The target is a bacterial EndoU nuclease domain-containing protein from Clostridium, or possibly one domain of it.

Target sequence: MENKILEGRRKSPTKNEVIGGHSPNINNNNNIFAAEELSVNPDGTKNIKFIKDLQDGNISKIKKSTIFPDSWNDSKIIDSIKNVGDSPAGSVRQRDGATFHRQIIDGVEIDVIKLGDDVISGYPTGKVNAPKPSGF

The binder is a helical minibinder of 65 residues.

Starting sequence: DKEEEIKKMNEFFKKLGDKKIVEEEKKKMYKLIKDKDTEESKKDALKLFLLLLKKKFAPLVAKNQ

Folding the sequences together gives this model.
């Protein structure tokens, strides 16, 4: 879960698509990524596109992502996501019972999706009152 | 406009020199771009790939020069 949120991971073992990837460590100083900044949001998050060098030597497809502000280290990101997930759910997805949680922490709007007690997704929206994900 | 990015890529491959590494990296490059429909999307993919190559092989290129 943390590696998916921070650095992203393969969607499935046989595909080069990446899911997640929201750490500011996704930049051109990190040897496993190449990234291009698309825009900087007012909250300090950034919209980027990136590719990742995968563990088997393949290169990922281009992923568009919103990353947390450069001042947020990995511990702050993960702790903030846990805190958002501990807040009351705003809605429940009918098909699987997943819960949706949203809070603003230090000016950044953060979405968290849980299955029971397990965080399955966490990301900054880069917006204020962004649309909810499908099913919520 | 992808042709400009291909020229830059080939210039880097010449500096890299290692025939086996160049062959392997070319395979990855072709795999990355084969799903792209437009010249612009192929250009974007090549630009990002060249950035990644330069980081991975900068020490070897410096040694060869």

The site spans the target's strand residues Phe33 to Glu36 and Lys49 to Ile51, along with neighbouring loops that carry Asn28, Asp53, Ile59, Lys61 and Ile62. The binder meets it with helices 2 and 3.

All structures and changes in binding here come from computation, with none measured in an experiment. Each variant is made from the working design, the best so far, and compared with it.

## Variant 1: position 31

Problem: Is the Lys31 to Ser variant predicted to bind less well than the starting design?

Solution: No, about as well. On helix 2, Lys31 hydrogen bonds to the target's Asn58, while the shorter serine makes no lasting contact. That bond appears dispensable, but removing it gains nothing, so Lys31 stays.

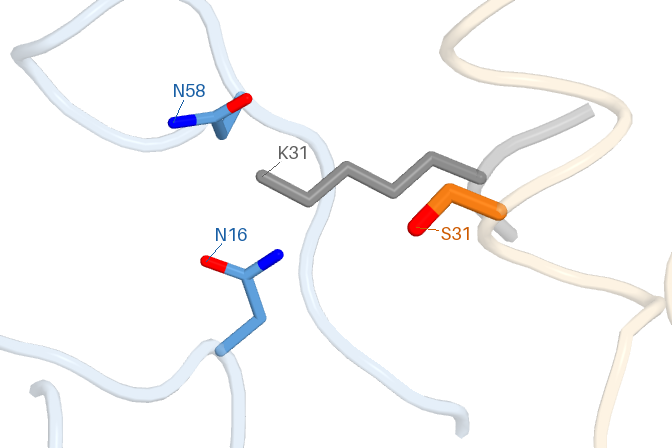
Lys31 to Ser near the target's Asn16 and Asn58, with the old side chain gray, the new one orange and target residues blue. Only one of the repeated predictions is pictured each time, with dashes for its possible hydrogen bonds; the text follows the consensus of the predictions, so the two can differ.

## Variant 2: position 56

Problem: How should Lys56 to Phe rank against the working design in predicted binding?

Solution: Far below it. Lys56, on helix 3, forms a salt bridge with the target's Asp53. A neutral aromatic ring cannot replace that pairing, which may be why the variant has no reliably modelled position on the target.

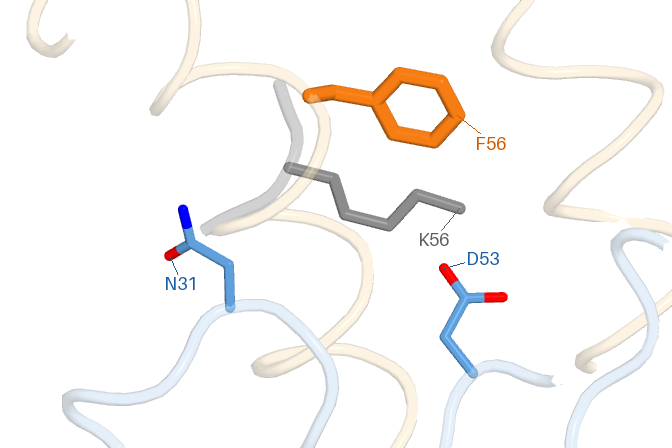
Lys56 to Phe, laid onto the earlier design's pose, with the target's Asn31 and Asp53.

## Variant 3: position 55

Problem: If Lys55 is mutated to Glu, does predicted binding go down?

Solution: Yes, it drops sharply. From helix 3, Lys55 hydrogen bonds to the target's backbone at Asn28, Asn30 and Phe33. Glutamate cannot donate such bonds and probably repels the carbonyl oxygens, though the variant's placement is too uncertain to show this.

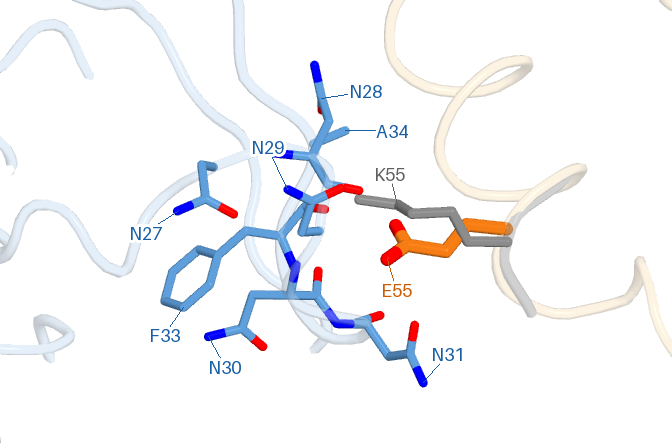
Lys55 to Glu, overlaid on the earlier pose, with the target's Asn27 through Asn31, Phe33 and Ala34.

## Variant 4: position 10

Problem: Would Asn10 to Glu be expected to weaken binding?

Solution: No, it is expected to make little difference. Neither side chain holds a contact with the target from this spot on helix 1, which likely explains the tolerance. Asn10 stays.

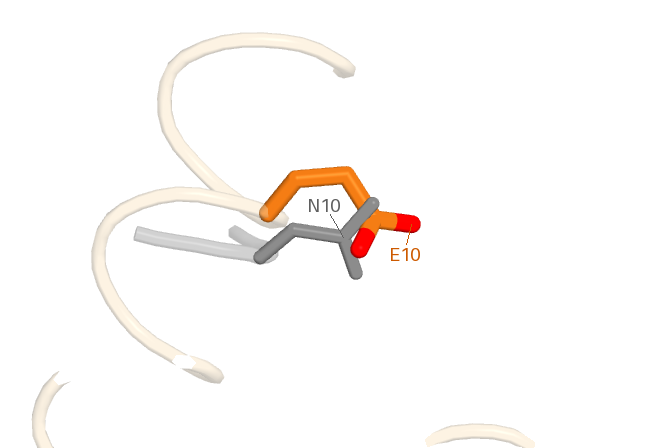
Asn10 to Glu, with no target residue near enough to draw.

## Variant 5: position 52

Problem: Where does Leu52 to Asn rank in computed binding?

Solution: Far below the working design. Leu52, on helix 3, rests against the target's Ile32 and Phe33. With asparagine, no dependable bound arrangement emerges, suggesting that a small polar amide is a poor partner for this nonpolar patch.

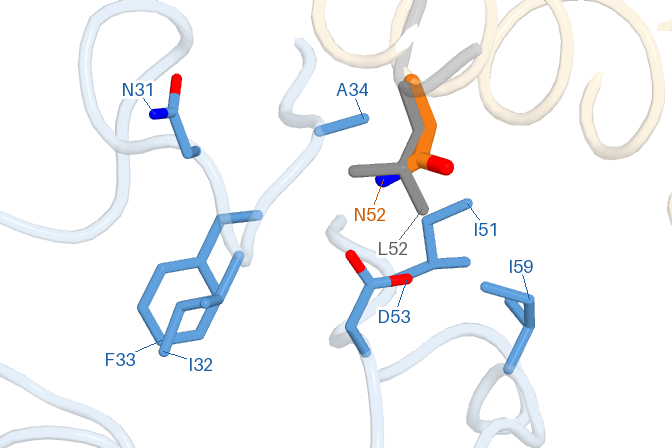
Leu52 to Asn among target residues including Ile32, Phe33, Ala34 and Ile51.

## Variant 6: position 44

Problem: If we mutate Asp44 to Tyr, does modelled binding fall?

Solution: Yes, steeply. Asp44, on helix 3, lies against the target's Lys49 and forms a salt bridge with it. The tyrosine variant cannot be placed with confidence, and lost charge, added bulk or both could be responsible.

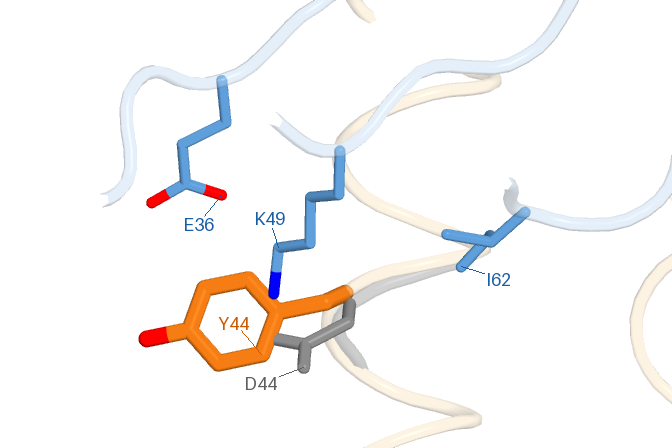
Asp44 to Tyr, laid onto the earlier pose, with the target's Glu36, Lys49 and Ile62.

## Variant 7: position 56

Problem: Is the Lys56 to Leu variant predicted to bind less well than the working design?

Solution: Yes, far less well. Like phenylalanine, leucine offers no charge to the target's Asp53 and leaves the binding mode uncertain. Two differently shaped nonpolar residues fare alike, which points to the lysine's charge as the useful feature.

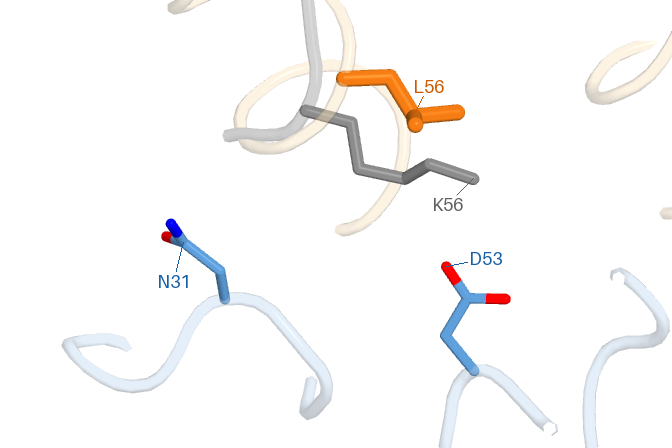
Lys56 to Leu, overlaid on the earlier pose, beside the target's Asn31 and Asp53.

## Variant 8: position 52

Problem: How should Leu52 to Lys rank against the working design in predicted binding?

Solution: Below it. Lysine lies along the target's Phe33, Ala34, Ile51 and Ile59, hydrogen bonds to its Asn31 backbone and pairs with its Asp53. Meanwhile the binder's Lys56 loses its own bridge to Asp53. The new lysine seems to take over an existing partner while bringing charge into nonpolar surroundings.

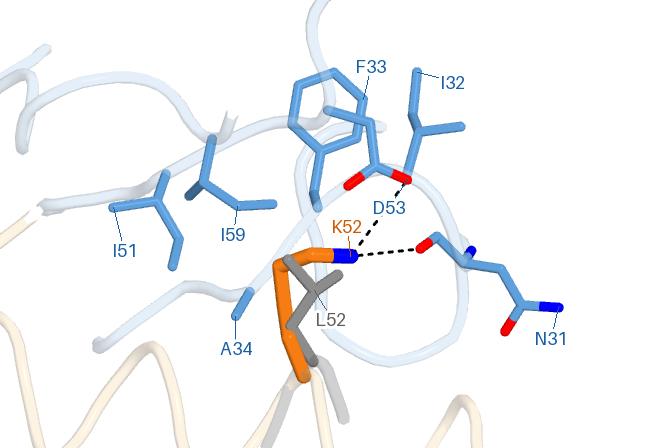
Leu52 to Lys among target residues including Asn31, Phe33, Ile51 and Asp53.

## Variant 9: position 48

Problem: With Leu48 mutated to Ile, does computed binding go down?

Solution: Yes, it drops. Leu48, on helix 3, nestles among the target's Ala34, Ala35, Ile51 and Ile62. Isoleucine picks up the target's Lys49 and Phe50 but loses Ile62. The two are isomers, so branching closer to the backbone probably spoils the fit.

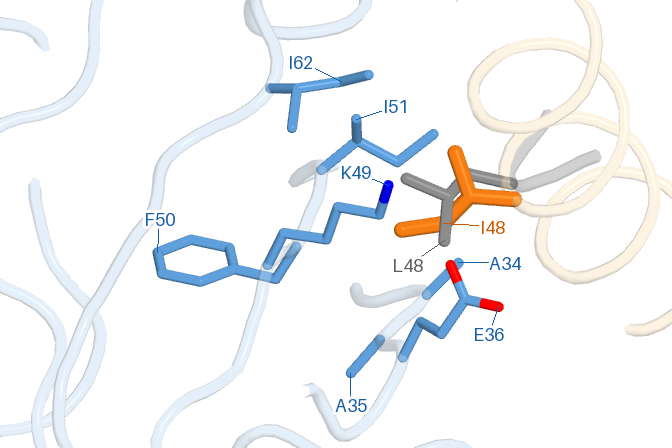
Leu48 to Ile beside the target's Ala34 through Glu36, Lys49 through Ile51, and Ile62.

## Variant 10: position 48

Problem: Would the Leu48 to Met variant be expected to bind less well?

Solution: No, about as well. Methionine keeps contact with the target's Ala34, Ile51 and Ile62 and trades its Ala35 for Lys49. A flexible, unbranched chain can apparently adapt to the space that leucine fills. The starting design remains the working design.

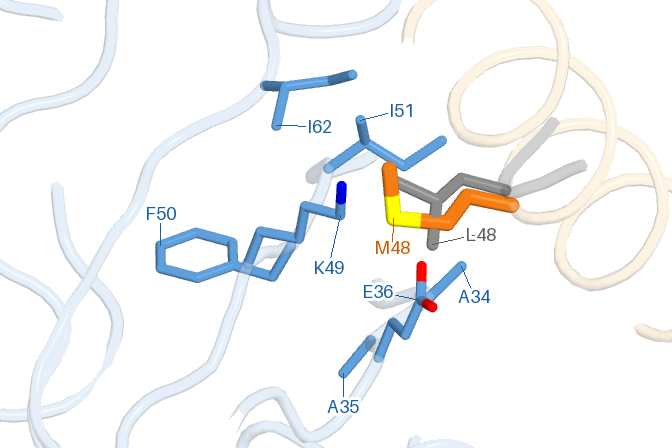
Leu48 to Met among target residues including Ala34, Lys49, Ile51 and Ile62.

## Variant 11: position 49

Problem: Where does Phe49 to Met rank in modelled binding?

Solution: Above the working design, so Met49 is carried forward. Both side chains reach from helix 3 to the target's Ile59, and the binder's Lys47 loses its salt bridge with the target's Glu36. These contacts do not explain the gain, although methionine may settle more easily than a rigid ring.

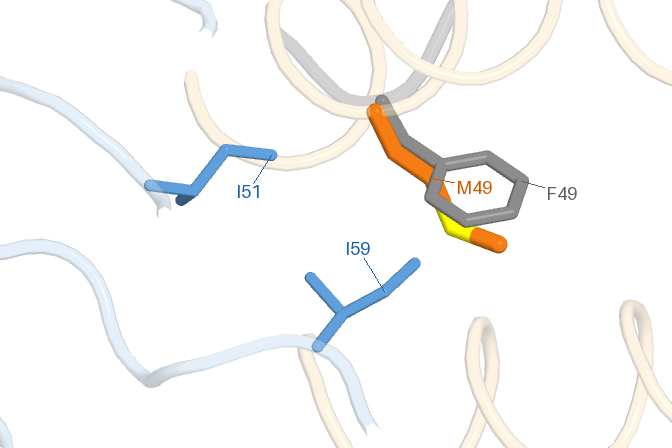
Phe49 to Met beside the target's Ile51 and Ile59.

## Variant 12: position 55

Problem: If we introduce Lys55 to Arg, does predicted binding go down?

Solution: No, it goes up, and Arg55 joins the working design. Arginine keeps the hydrogen bonds to the target's backbone at Asn28, Asn30 and Phe33, adds another to Asn28 and rests against that residue. Its broad guanidinium group plausibly serves several acceptors better than lysine's single amine. Elsewhere, the backbone of the binder's Lys36 gains a hydrogen bond to the target's Lys61.

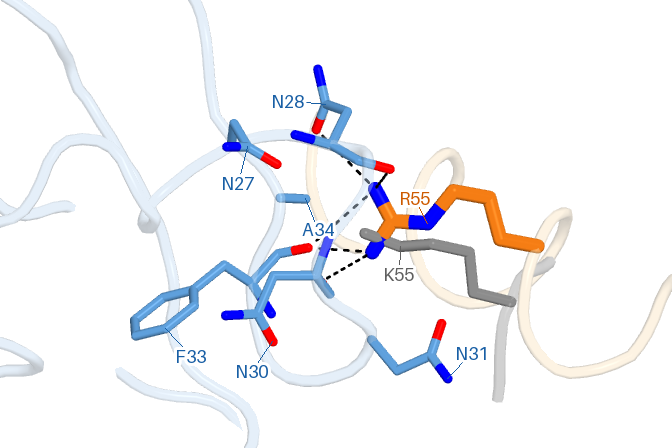
Lys55 to Arg among target residues including Asn28, Asn30 and Phe33.

## Variant 13: position 44

Problem: Is the Asp44 to Glu variant predicted to bind less well than the working design?

Solution: Yes, far less well. Glutamate preserves the salt bridge with the target's Lys49 but loses a contact that aspartate now makes with its Ile62. The binder's Leu32, Lys36 and Leu52 also lose contacts. With charge unchanged, the extra methylene may be nudging the binder out of position.

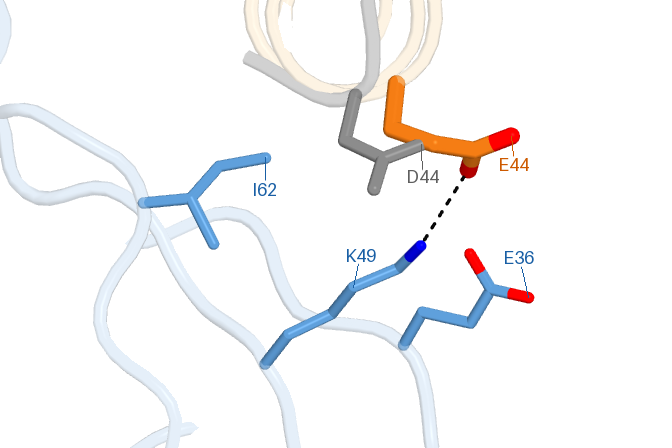
Asp44 to Glu with the target's Glu36, Lys49 and Ile62.

## Variant 14: position 49

Problem: With Arg55 in place, how should Met49 to Phe rank in computed binding?

Solution: Far below the working design. The restored ring still touches the target's Ile59, but the binder's Asp35 and Lys36 lose contacts with the target's Lys61, and its Asp44 parts from the target's Ile62. The ring's bulk may disturb nearby packing, consistent with variant 11.

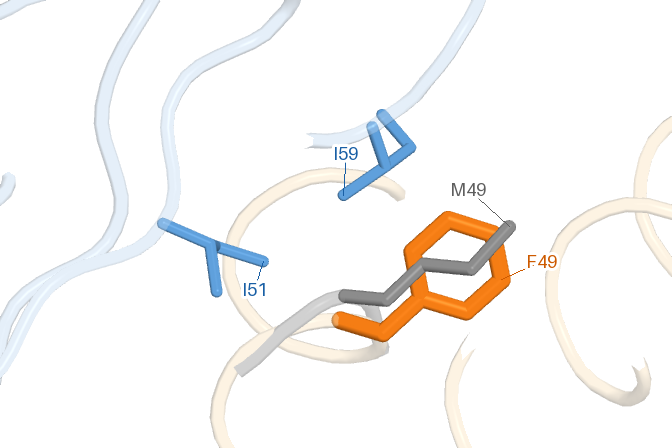
Met49 to Phe beside the target's Ile51 and Ile59.

## Variant 15: position 41

Problem: If Ser41 is mutated to Asp, does modelled binding fall?

Solution: No, it holds steady. On helix 3, either residue only grazes the target's Ile62, so the position seems peripheral. Ser41 stays.

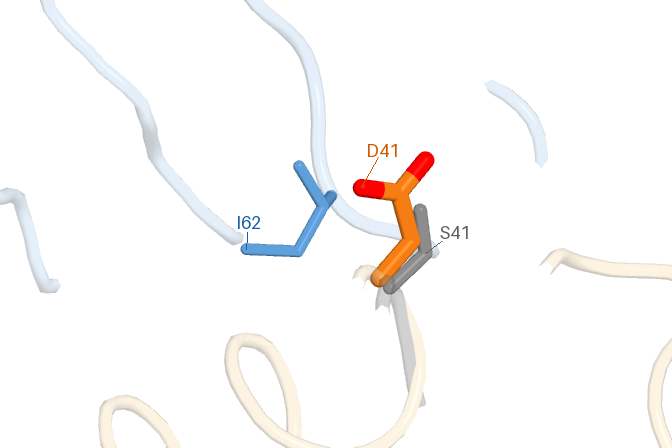
Ser41 to Asp near the target's Ile62.

## Variant 16: position 36

Problem: Would the Lys36 to Asn variant be expected to bind less well?

Solution: No, it is expected to bind better, and Asn36 is kept. In this binder loop, lysine hydrogen bonds through its backbone to the target's Lys61. Asparagine instead leans on Lys61 and bonds to the target's backbone at Ile62, a job that may suit a short, neutral amide. Among other shifts, the binder's Asp35 gains a hydrogen bond to the target's Asn16.

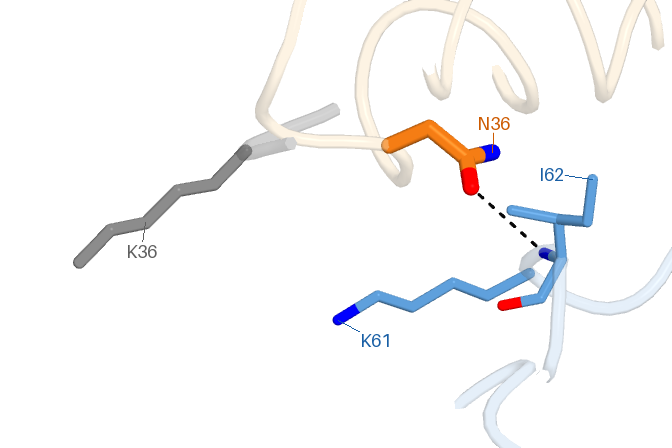
Lys36 to Asn, with the old binder laid onto the new pose, beside the target's Lys61 and Ile62.

## Variant 17: position 48

Problem: With Asn36, Met49 and Arg55 present, where does Leu48 to Ile rank in predicted binding?

Solution: Below the working design. Isoleucine gives up the target's Ala35, Phe50 and Ile62 for its Glu36 and Lys49. The binder's Lys47 regains its bridge to the target's Glu36, apparently without compensating. As in variant 9, the lost Ile62 contact suggests a poorer fit.

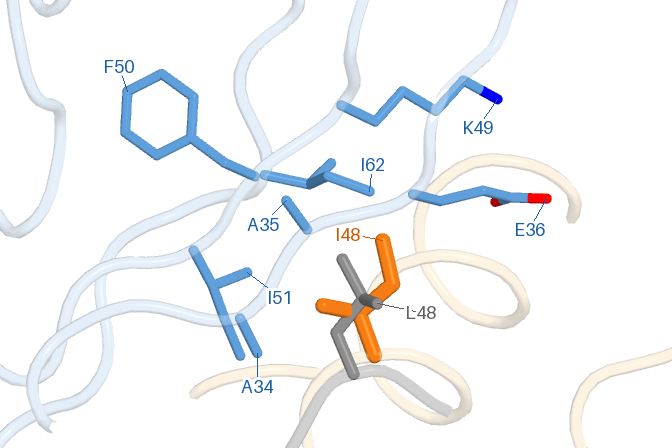
Leu48 to Ile among target residues including Ala35, Phe50, Ile51 and Ile62.

## What this target wants

The best design overall is variant 16, which combines Lys36 to Asn, Phe49 to Met and Lys55 to Arg. It is predicted to bind far better than the start, and its interface is modelled with confidence.

Final sequence: DKEEEIKKMNEFFKKLGDKKIVEEEKKKMYKLIKDNDTEESKKDALKLMLLLLKRKFAPLVAKNQ

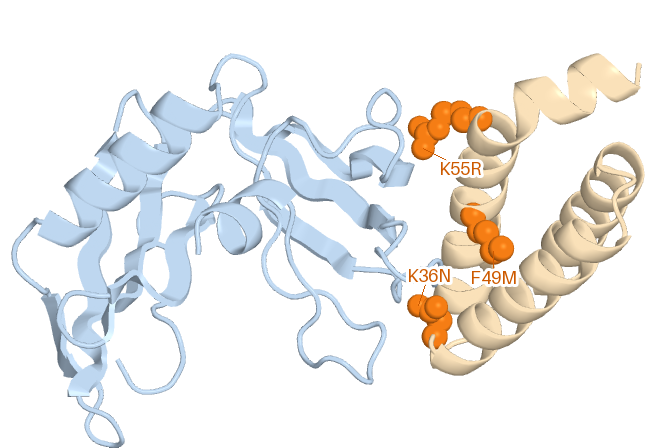
The final complex, with the target pale blue, the binder pale orange and side chains that differ from the start as orange spheres.

The predictions favor a nonpolar core on binder helix 3. Leu48 and Leu52 cover the target's strands around Phe33, Ala34 and Ile51, while Met49 is preferred beside its Ile59. Methionine is also tolerated at position 48.

Around that core, they favor closely matched polar residues: arginine at 55 for the target's backbone near Asn28 and Phe33, a short acid at 44 for its Lys49, and asparagine at 36 for its Lys61 and Ile62. Lysine is preferred at 56, although its bridge to the target's Asp53 is not among the final modelled contacts. The mutations tried at binder positions 10, 31 and 41 make little predicted difference.

The predictions argue against isoleucine at 48, phenylalanine at 49, polar or charged residues at 52, an acid at 55, nonpolar residues at 56 and larger side chains at 44, even one that keeps the charge.